Nanobody variants against a DUF4279 domain-containing protein

The target is the DUF4279 domain-containing protein from Gimesia chilikensis, and the binder is a nanobody, numbered sequentially along the chain shown.

Target sequence: MAYFVSRADEAPLDPDRVESILSAGQSIVQWELVSTVPDLQGTCEFRSRMDQIAEVRVFTALISFEGDEDAILEFALWFQSQYDLPLVFGHPAAPAEIELTSIQTVEDLQSAMEDEWG
Starting nanobody sequence: EVQLVESGGGLVQTGGSLRLSCTASGSLLGFLFIGWYRQVPGTQYELVAGISIGSDLYYEDSVKGRFTISRDNAKNTLYLQMNSLKPEDTGMYYCAGLNASSGRWSWGQGTQVTVSS

A model of the two together, with the target as the first chain:
Amino acid sequence: MAYFVSRADEAPLDPDRVESILSAGQSIVQWELVSTVPDLQGTCEFRSRMDQIAEVRVFTALISFEGDEDAILEFALWFQSQYDLPLVFGHPAAPAEIELTSIQTVEDLQSAMEDEWG
Amino acid sequence: EVQLVESGGGLVQTGGSLRLSCTASGSLLGFLFIGWYRQVPGTQYELVAGISIGSDLYYEDSVKGRFTISRDNAKNTLYLQMNSLKPEDTGMYYCAGLNASSGRWSWGQGTQVTVSS
């Protein structure tokens, strides 16, 4: 699984903003700062409304995931709602990235993925 | 910005083999994902094979068992061993990687692979 979230303007994520969001998120479990890998800032788990788990790794400029796909999509939309700059959702095999600002629900994101990624 | 340069393309008969190389101007370990993409003119890019930062491997279904991706971190070089080549493998092959620190993609200029029947 190689889904990722990054800024639409191709700039680094603000580390103080990321910390504020992930340390306070009700669905975030065990946010942990990591200092032993240069570009990896921290890790956590995200627990979806359906009690499914996404493993979340935050790098300098992007977030990568492992785990349940629906939980990953739910995290991406929630994180966009907290991060006040436009984010994109991508996959290395996909032809284009999906802007998250215009997407309201997991079902809408799934539809966009089908339309843009096939 | 890390630069990527491909080499090793060429003309080969059906059933033949080629080895592509992609040399990076910096460490390959800075990429969240690095891989080989191919394109036939007038089509979208297709991910052929890739390696994630966690060393997970990806292969497109049509190349599984025939292609092998590998890397040599000491030489900052990514390889694609292509065996049992078919005419449908013909295309321009690009090395591309997603930089974890910048969020930007680096792309090489491409190397042509042509498989004759």
């Amino acid at each position: 699984m190689a889904y990722f979230v990054s800024r639409a303007d191709e700039a680094p994520l603000d580390p103080d903003r990321v910390e504020s969001i992930l340390s306070a998120g009700q669905s975030i479990v065990q946010w942990e700062l990591v200092s032993t890998v240069p570009d990896l800032q921290g890790t956590c788990e995200f627990r979806s409304r359906m009690d499914q788990i996404a493993e979340v790794r935050v790098f300098t400029a992007l977030i990568s995931f492992e785990g349940d796909e629906d939980a990953i999509l739910e995290f991406a939309l929630w994180f966009q709602s907290q991060y006040d700059l436009p984010l994109v959702f991508g996959h290395p095999a996909a032809p284009a990235e999906i802007e998250l600002t215009s997407i309201q629900t997991v079902e809408d994101l799934q539809s966009a993925m089908e339309d843009e990624w096939g | 910005e890390v630069q990527l340069v491909e080499s090793g393309g060429g003309l080969v008969q059906t059933g033949g083999s080629l080895r592509l190389s992609c040399t990076a101007s910096g460490s390959l370990l800075g990429f969240l994902f690095i891989g080989w993409y191919r394109q036939v003119p007038g089509t979208q890019y297709e991910l052929v094979a890739g390696i994630s930062i966690g060393s997970d491997l990806y292969y497109e279904d049509s190349v599984k068992g025939r292609f092998t991706i590998s890397r040599d971190n000491a030489k900052n070089t990514l390889y694609l061993q292509m065996n049992s080549l078919k005419p449908e493998d013909t295309g321009m092959y690009y090395c591309a990687g997603l930089n974890a620190s910048s969020g930007r993609w680096s792309w090489g200029q491409g190397t042509q692979v042509t498989v004759s029947s």

The structures, contacts and outcomes below were all computed: each verdict came from a structure prediction model's view of the interface, and none from a binding assay.

The first variant carried two CDR3 edits, A100I and S102R. In the starting design, A100 lay against the target's F59 and shared a backbone-to-backbone hydrogen bond with A61, while S102 only grazed E10 and A61. The variant was a much better predicted binder, and both edits were carried forward. I100 kept the F59 contact and the backbone bond and also reached D39, whereas R102 still only grazed its two neighbors. The likely reason is that isoleucine offers more nonpolar surface to F59 than alanine does, although the edits were not tested apart.

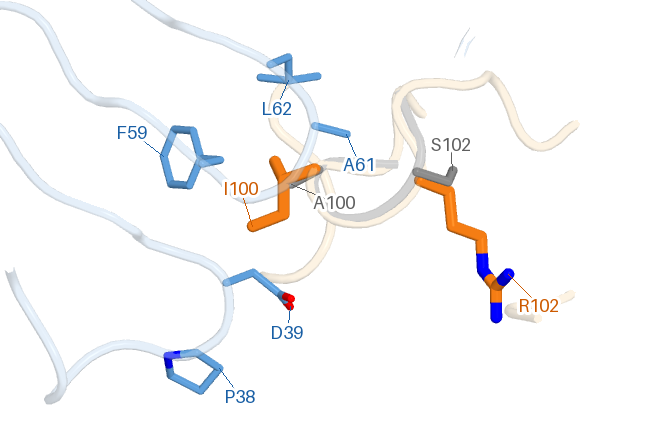
Close-up of A100I and S102R, with the old side chains gray, the new ones orange and the target's residues, including D39, F59 and A61, blue. Throughout, dashed lines are the polar contacts of just the one model drawn; the text follows the consensus of the predictions, so the two can differ.

The next variant made a single CDR3 edit, N99D. In the parent, N99 sat at the rim of the interface and did no more than brush the target's L62. Predicted binding was unchanged, so the parent stayed as it was. D99 brushed L62 in the same way, and the neighboring I100 now leaned on L62 too. A side chain with so little contact probably has little influence, even when it takes on a negative charge.

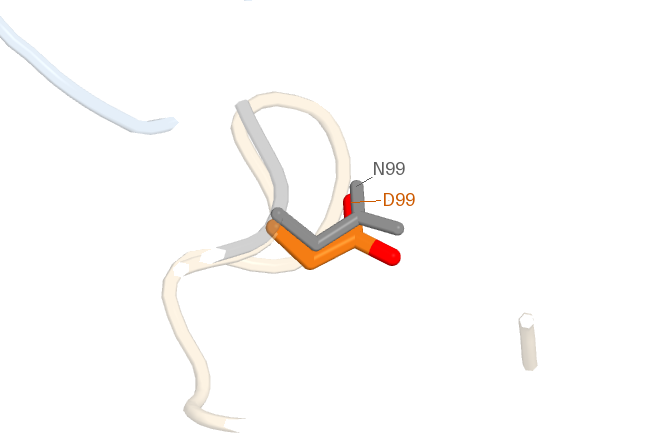
Close-up of N99D, where no target residue is close enough to be drawn.

Three CDR3 edits came together in the next variant: N99L, I100V and W105M. N99 had its faint touch on L62, I100 covered D39 and F59, and W105 lay flat on P92 of the target. The variant was expected to bind about as well as the parent, which was kept. V100 held D39, F59 and the backbone bond to A61 and added L62, but M105 lost steady contact with the target. Meanwhile the backbone of G103 gained a hydrogen bond to S6, and R104 gained hydrogen bonds to S6 and to the backbone of R7. These gains may have offset the lost tryptophan contact.

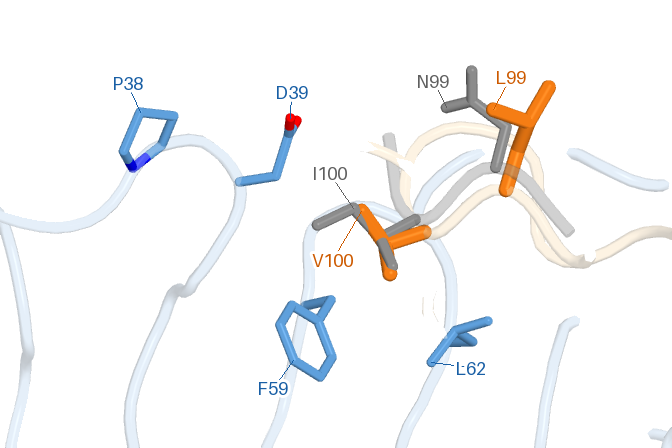
Close-up of N99L and I100V beside the target's D39, F59 and L62.

The next variant paired L32E in CDR1 with N99Y in CDR3. L32 rested on the target's F4, L62 and S64; N99 barely reached L62. This pair was predicted to diminish binding severely, and neither edit was kept. E32 retained only L62, while Y99 touched no more than N99 had. A plausible reason is that a charged carboxylate is poorly suited to a spot lined by F4 and L62, though the pairing leaves the share of N99Y unknown.

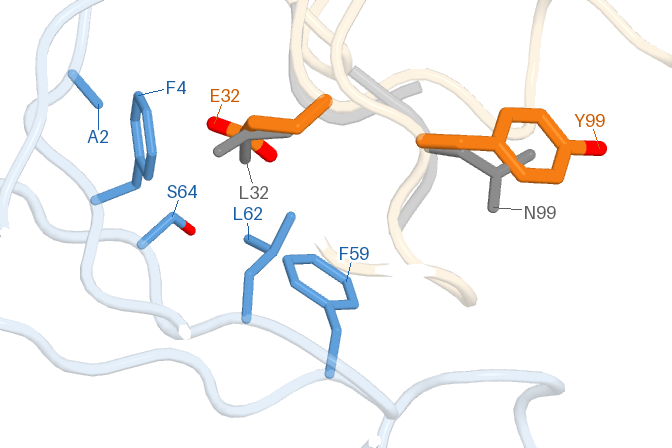
Close-up of L32E and N99Y near the target's F4, L62 and S64.

Position 32 changed again in a variant with L32Y, I100L and S101R. Before the edits, L32 covered F4, L62 and S64, I100 covered D39 and F59, and S101 skimmed D39, T60 and A61. The outcome was no real change in predicted affinity, and the parent stood. Y32 kept the old contacts, added A2, and hydrogen-bonded to the backbone of A2 and Y3. L100 exchanged D39 for L62, and R101 formed a salt bridge with D39. The contacts do not explain why these apparent gains brought no predicted benefit.

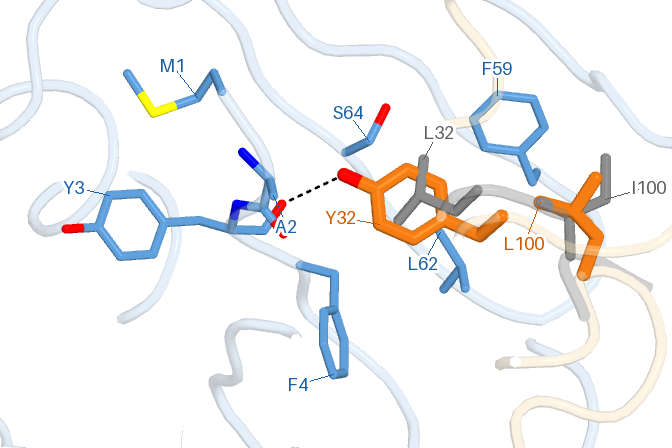
Close-up of L32Y and I100L, with the target's A2, Y3, F4, F59 and L62 among the residues drawn.

L32N was then tried alone. The parent's leucine, in CDR1, lay across F4, L62 and S64 of the target. The asparagine variant was a better predicted binder and became the new parent. N32 gave up F4 but stayed on L62 and made a hydrogen bond to S64; nearby, D56 gained a hydrogen bond to the backbone of M1, and I100 reached L62. Asparagine is polar but uncharged, so it could plausibly serve S64 without the cost of placing a full charge beside L62.

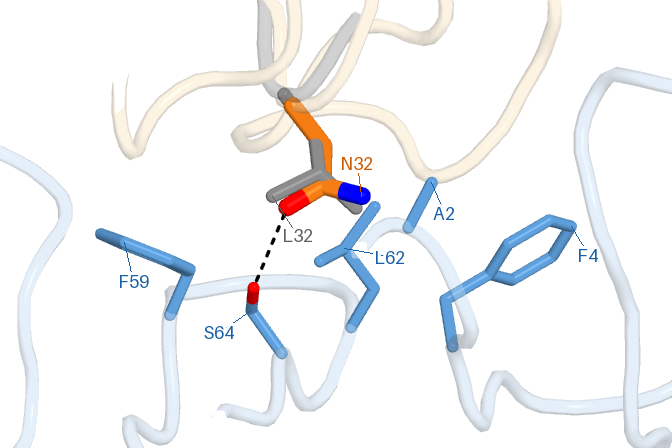
Close-up of L32N beside the target's F4, L62 and S64.

The next variant combined G30D in CDR1 with N99D in CDR3. G30 had no steady contact with the target, and N99 again just touched L62. Together they made a poorer predicted binder, so the parent was retained. D30 came close to D39, an acidic residue of the target, while D99 touched only what N99 had. Repulsion between the two like charges is the likelier cause, since N99D had made no difference by itself on an earlier parent.

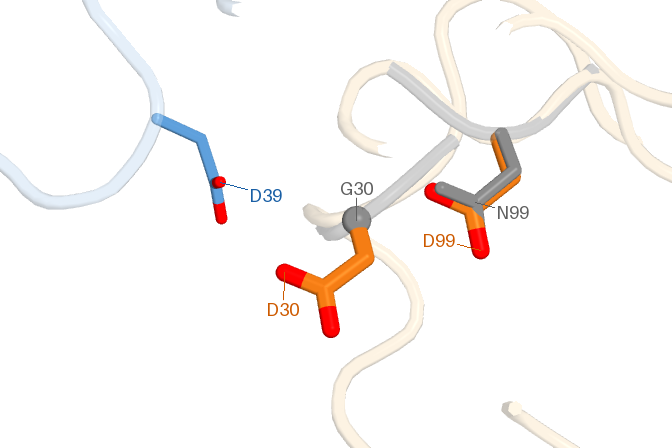
Close-up of G30D and N99D, with the target's D39 drawn.

A variant with F33A, L98A and S101V altered CDR1 and CDR3 at once. F33 lay on the target's A2 and P92, L98 sat against F4 and L62, and S101 skimmed D39, T60 and A61. A large loss of predicted affinity followed, and the parent was kept. A33 held only P92, A98 was left with a faint touch on F4 and L62, and V101 now rested on D39. Removing two large nonpolar side chains probably cost more contact than one valine could return, but the three effects cannot be separated.

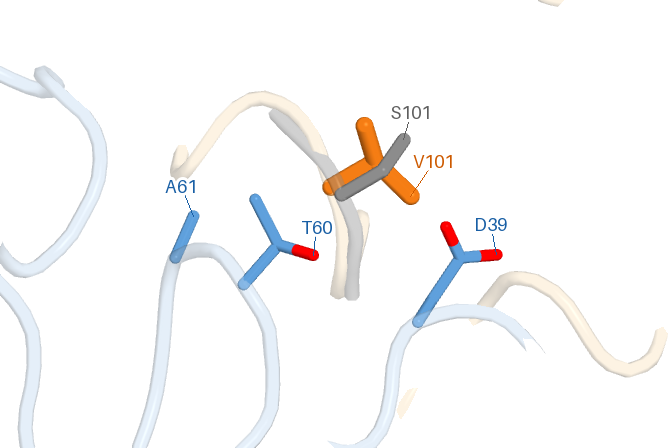
Close-up of S101V beside the target's D39, T60 and A61.

N32K, R102N and G103I made up the next variant. N32 rested on L62 and hydrogen-bonded to S64, while R102 and G103 each lightly touched E10 and A61. Binding was predicted to be far weaker, and the parent remained in place. The model could not settle on a trustworthy placement for this variant, so its new contacts cannot be read. Nor can the loss be traced to the lysine, the asparagine or the isoleucine.

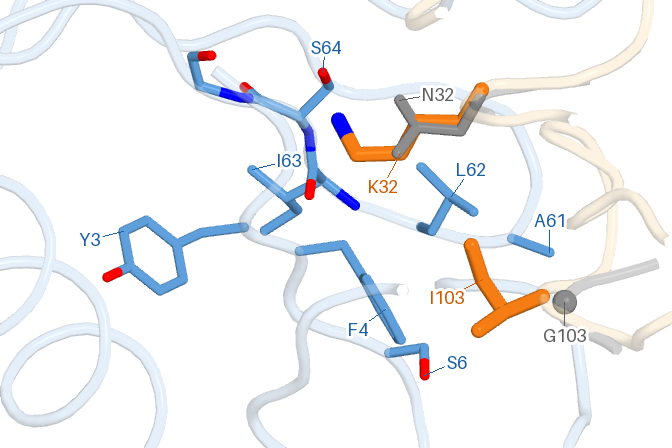
Close-up of N32K and G103I, with the variant laid onto the parent's pose near the target's S6, A61, L62 and S64.

The next variant joined S52L in CDR2 to G103K in CDR3. S52 only brushed the target's M1, and G103 only brushed E10 and A61. The pair was expected to reduce affinity, and the parent was not replaced. L52 settled on M1 and A2, while K103 made a hydrogen bond to S6 and a salt bridge with E97. Against that, D56 lost its hydrogen bond to the backbone of M1 and I100 lost L62. Those losses may have contributed, but the contacts do not clearly account for the result.

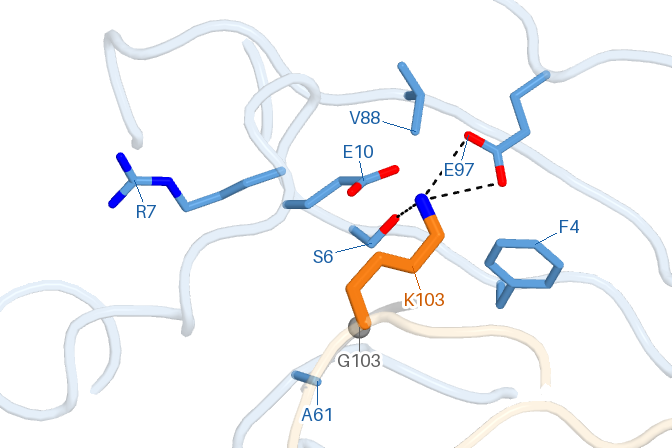
Close-up of G103K, with the target's S6, E10 and E97 among the residues drawn.

G54D in CDR2 was combined with N99D and W105F in CDR3. G54 had little more than a glancing contact with E66, N99 had the same with L62, and W105 lay on P92. This variant was predicted to boost binding, and all three edits joined the parent. D54 formed a salt bridge with R57, although it also sat near the acidic E66, and F105 covered both F4 and P92. R102 gained a salt bridge with E10, while N32 lost its hydrogen bond to S64. The opposite charges of D54 and R57 offer one likely source of the gain, but W105F may have contributed as much.

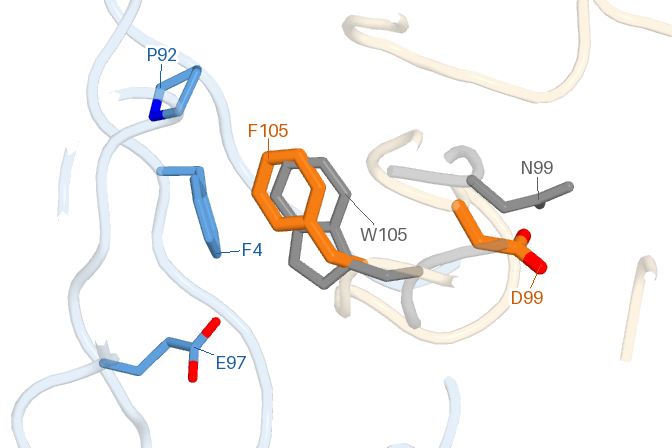
Close-up of N99D and W105F near the target's F4, P92 and E97.

The next variant brought together F33L, I53S and I100V. F33 rested on the target's M1 and P92, I53 in CDR2 rested on F59, and I100 covered D39 and F59. The result was a much poorer predicted binder, leaving the parent unchanged. L33 kept both of its contacts and V100 even added L62, but S53 had no steady contact with the target. The small, polar serine's failure to cover F59 is the most visible loss, though it cannot be given the whole blame.

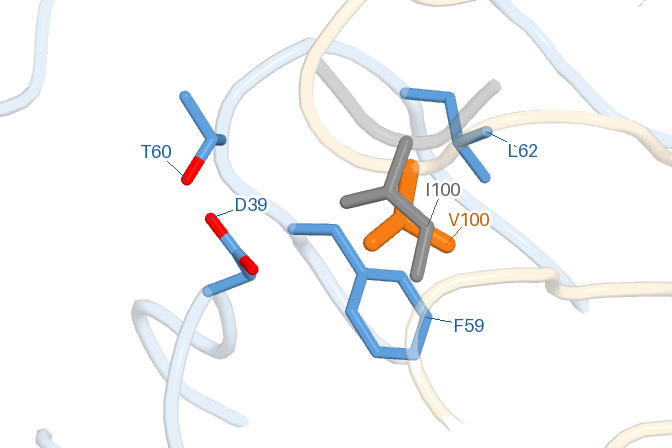
Close-up of I100V beside the target's D39, F59 and L62.

I100Q and S101A were tested together in CDR3. I100 lay on D39 and F59 and bonded through its backbone to A61; S101 lightly touched E10, P12, T60 and A61. Predicted binding came out level with the parent, which was kept. Q100 preserved those contacts and added a hydrogen bond to the backbone of P38, while A101 still touched the target only lightly. The salt bridge to E10 passed from R102 to R104. Glutamine is long enough to keep covering F59, which may be why its polar end did no evident harm.

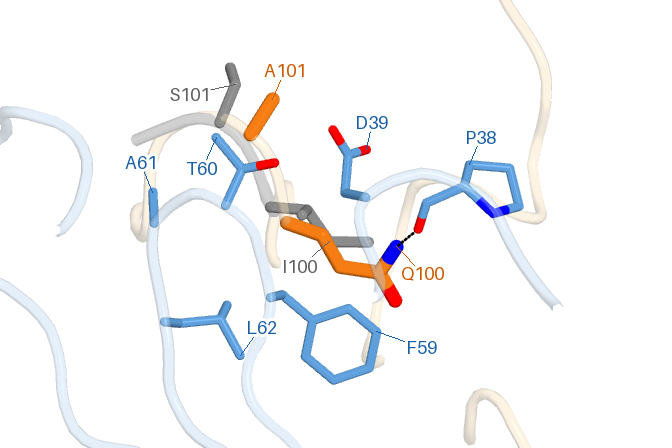
Close-up of I100Q and S101A, with the target's P38, D39, F59 and A61 among the residues drawn.

The next variant held I53L, S101T and G103H. In the parent, I53 lay on F59, S101 made slight contacts with E10, P12, T60 and A61, and the backbone of G103 hydrogen-bonded to S6. Affinity was expected to fall sharply, so none of the edits was adopted. L53 stayed on F59 and T101 reached D39, but H103 had no steady contact. R102 also lost its salt bridge with E10, and R104 its hydrogen bond to S6. The bulk of histidine may have disturbed this stretch of CDR3, though the other edits could share the blame.

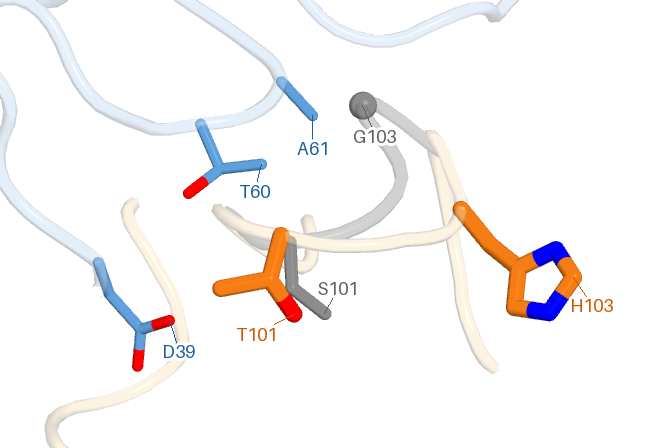
Close-up of S101T and G103H, with the parent laid onto the variant's pose near the target's D39, T60 and A61.

N32L, Y58N and I100A formed the next variant. N32 rested on L62, Y58 in CDR2 rested on M1, and I100 covered D39 and F59. It was a far poorer predicted binder, and the parent held. L32 covered F59 as well as L62, and N58 still touched M1, but A100 lost D39 and was left with F59 and the backbone bond to A61. The shorter side chain at position 100 probably gave up useful contact, with the loss of the tyrosine ring at 58 as another possible cause.

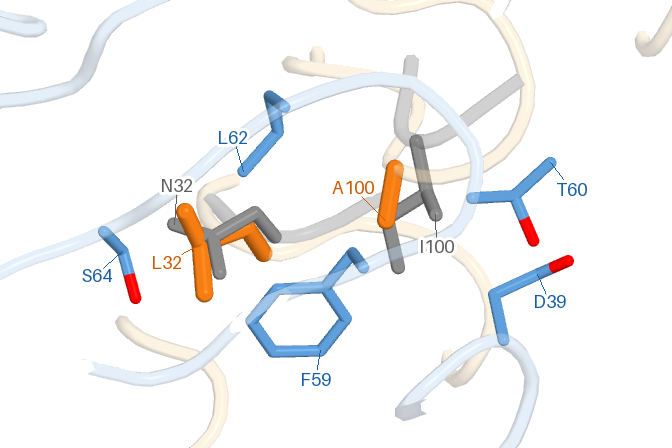
Close-up of N32L and I100A beside the target's D39, F59, L62 and S64.

G103A was made alone. G103, in CDR3, used its backbone to hydrogen-bond to the target's S6. This one edit brought a predicted loss of binding, and glycine stayed. A103 rested on A61 but no longer bonded to S6. F33, L47 and Y58 all moved off M1, even as N32 regained its hydrogen bond to S64. Even one added methyl group seems to be too much bulk here, and the lost bond to S6 fits that reading.

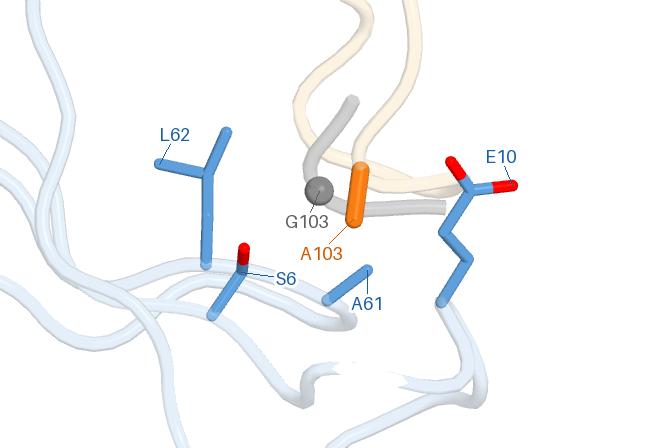
Close-up of G103A beside the target's S6, E10 and A61.

The next variant contained Y58A, G103L and R104W. Y58 lay on M1 and G103 bonded through its backbone to S6. R104 did more: its side chain hydrogen-bonded to S6 and to the backbone of R7 and A8, and it lay along A8, E10 and V88. Binding was predicted to be drastically reduced, and the parent was kept. No reliable placement emerged for the variant, so its contacts cannot be described. Tryptophan does lack arginine's positive charge, which may matter beside E10, but the three edits cannot be told apart.

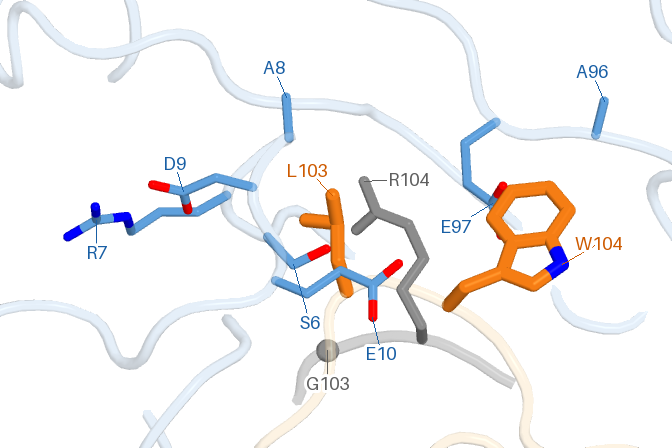
Close-up of G103L and R104W, with the variant laid onto the parent's pose near the target's S6, R7, A8 and E10.

L98W was tested by itself. L98, in CDR3, sat against the target's F4 and L62. The tryptophan variant was predicted to bind far less well, so leucine was retained. W98 kept F4 and L62 and added E97, yet F105 lost its contact with F4, and the salt bridge to E10 shifted from R102 to R104. The larger ring system probably crowds its surroundings, so that its own extra contact does not repay the disturbance.

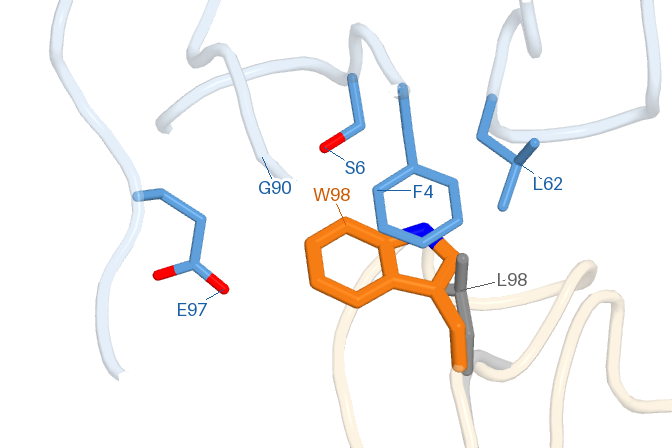
Close-up of L98W beside the target's F4, L62 and E97.

Another variant combined N32I, Y58F and S101D. N32 rested on L62, Y58 rested on M1, and S101 had light contacts with E10, P12, T60 and A61. The prediction showed no meaningful difference in affinity, and the parent was left as it stood. I32 covered F59 and L62, F58 kept M1, and D101 came near the like-charged D39, while I53 lost F59. Phenylalanine keeps tyrosine's aromatic ring, which may explain why M1 remained covered, but the balance among the three edits is unresolved.

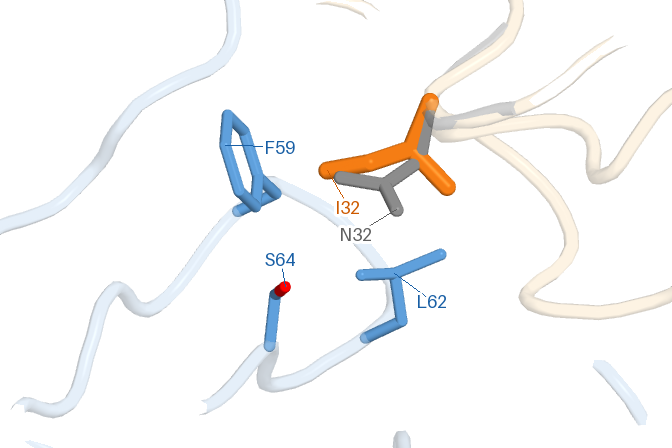
Close-up of N32I beside the target's F59, L62 and S64.

The overall best design was therefore the parent that already carried G54D, N99D and W105F. Relative to the starting nanobody it has six edits: L32N, G54D, N99D, A100I, S102R and W105F. It was a far better predicted binder than the start, and its modelled interface was confident.

Final nanobody sequence: EVQLVESGGGLVQTGGSLRLSCTASGSLLGFNFIGWYRQVPGTQYELVAGISIDSDLYYEDSVKGRFTISRDNAKNTLYLQMNSLKPEDTGMYYCAGLDISRGRFSWGQGTQVTVSS

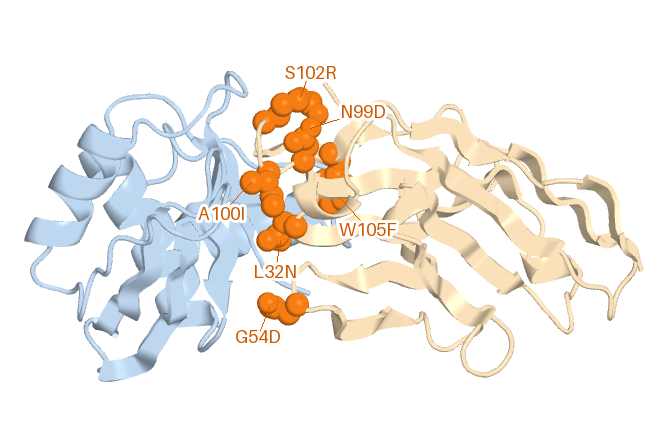
The whole final complex, with the target pale blue, the binder pale orange and the side chains that differ from the start shown as orange spheres.

For this target, the predictions favor a nonpolar core with selective polar contacts around it. Binder position 98 is best served by leucine against F4 and L62: tryptophan alone was much worse, and alanine appeared in a failed combination. Position 100 should have enough length to cover F59. Isoleucine served well, and valine, leucine and glutamine were each tolerated in at least one combination, while the return to alanine came in a losing one. I53 also covers F59, and F33 covers M1 and P92; replacements at both occurred only in losing groups, so the case for keeping them is suggestive.

At position 32, asparagine gave a clear predicted gain over leucine when tested alone. Tyrosine and isoleucine were tolerated in combinations, while glutamate and lysine appeared only in poor ones, so a full charge there looks risky. F105 suits F4 and P92, and an aromatic residue at 58 suits M1, though neither preference was isolated.

Glycine at 103 deserves protection. Alanine alone was worse, and every larger replacement sat in a losing combination. Beside it, R104 bonds to S6 and to the backbone of R7 and A8, and R102 pairs with E10. D54 can pair with R57, but new acidic groups near D39 need caution: D30 came with a loss, whereas D101 was tolerated in its group. Position 99 touches little and appears permissive, with aspartate making no difference alone. Above all, the predictions favor preserving contacts that already fit, since extra ones gained by a bulky or charged side chain often brought no benefit.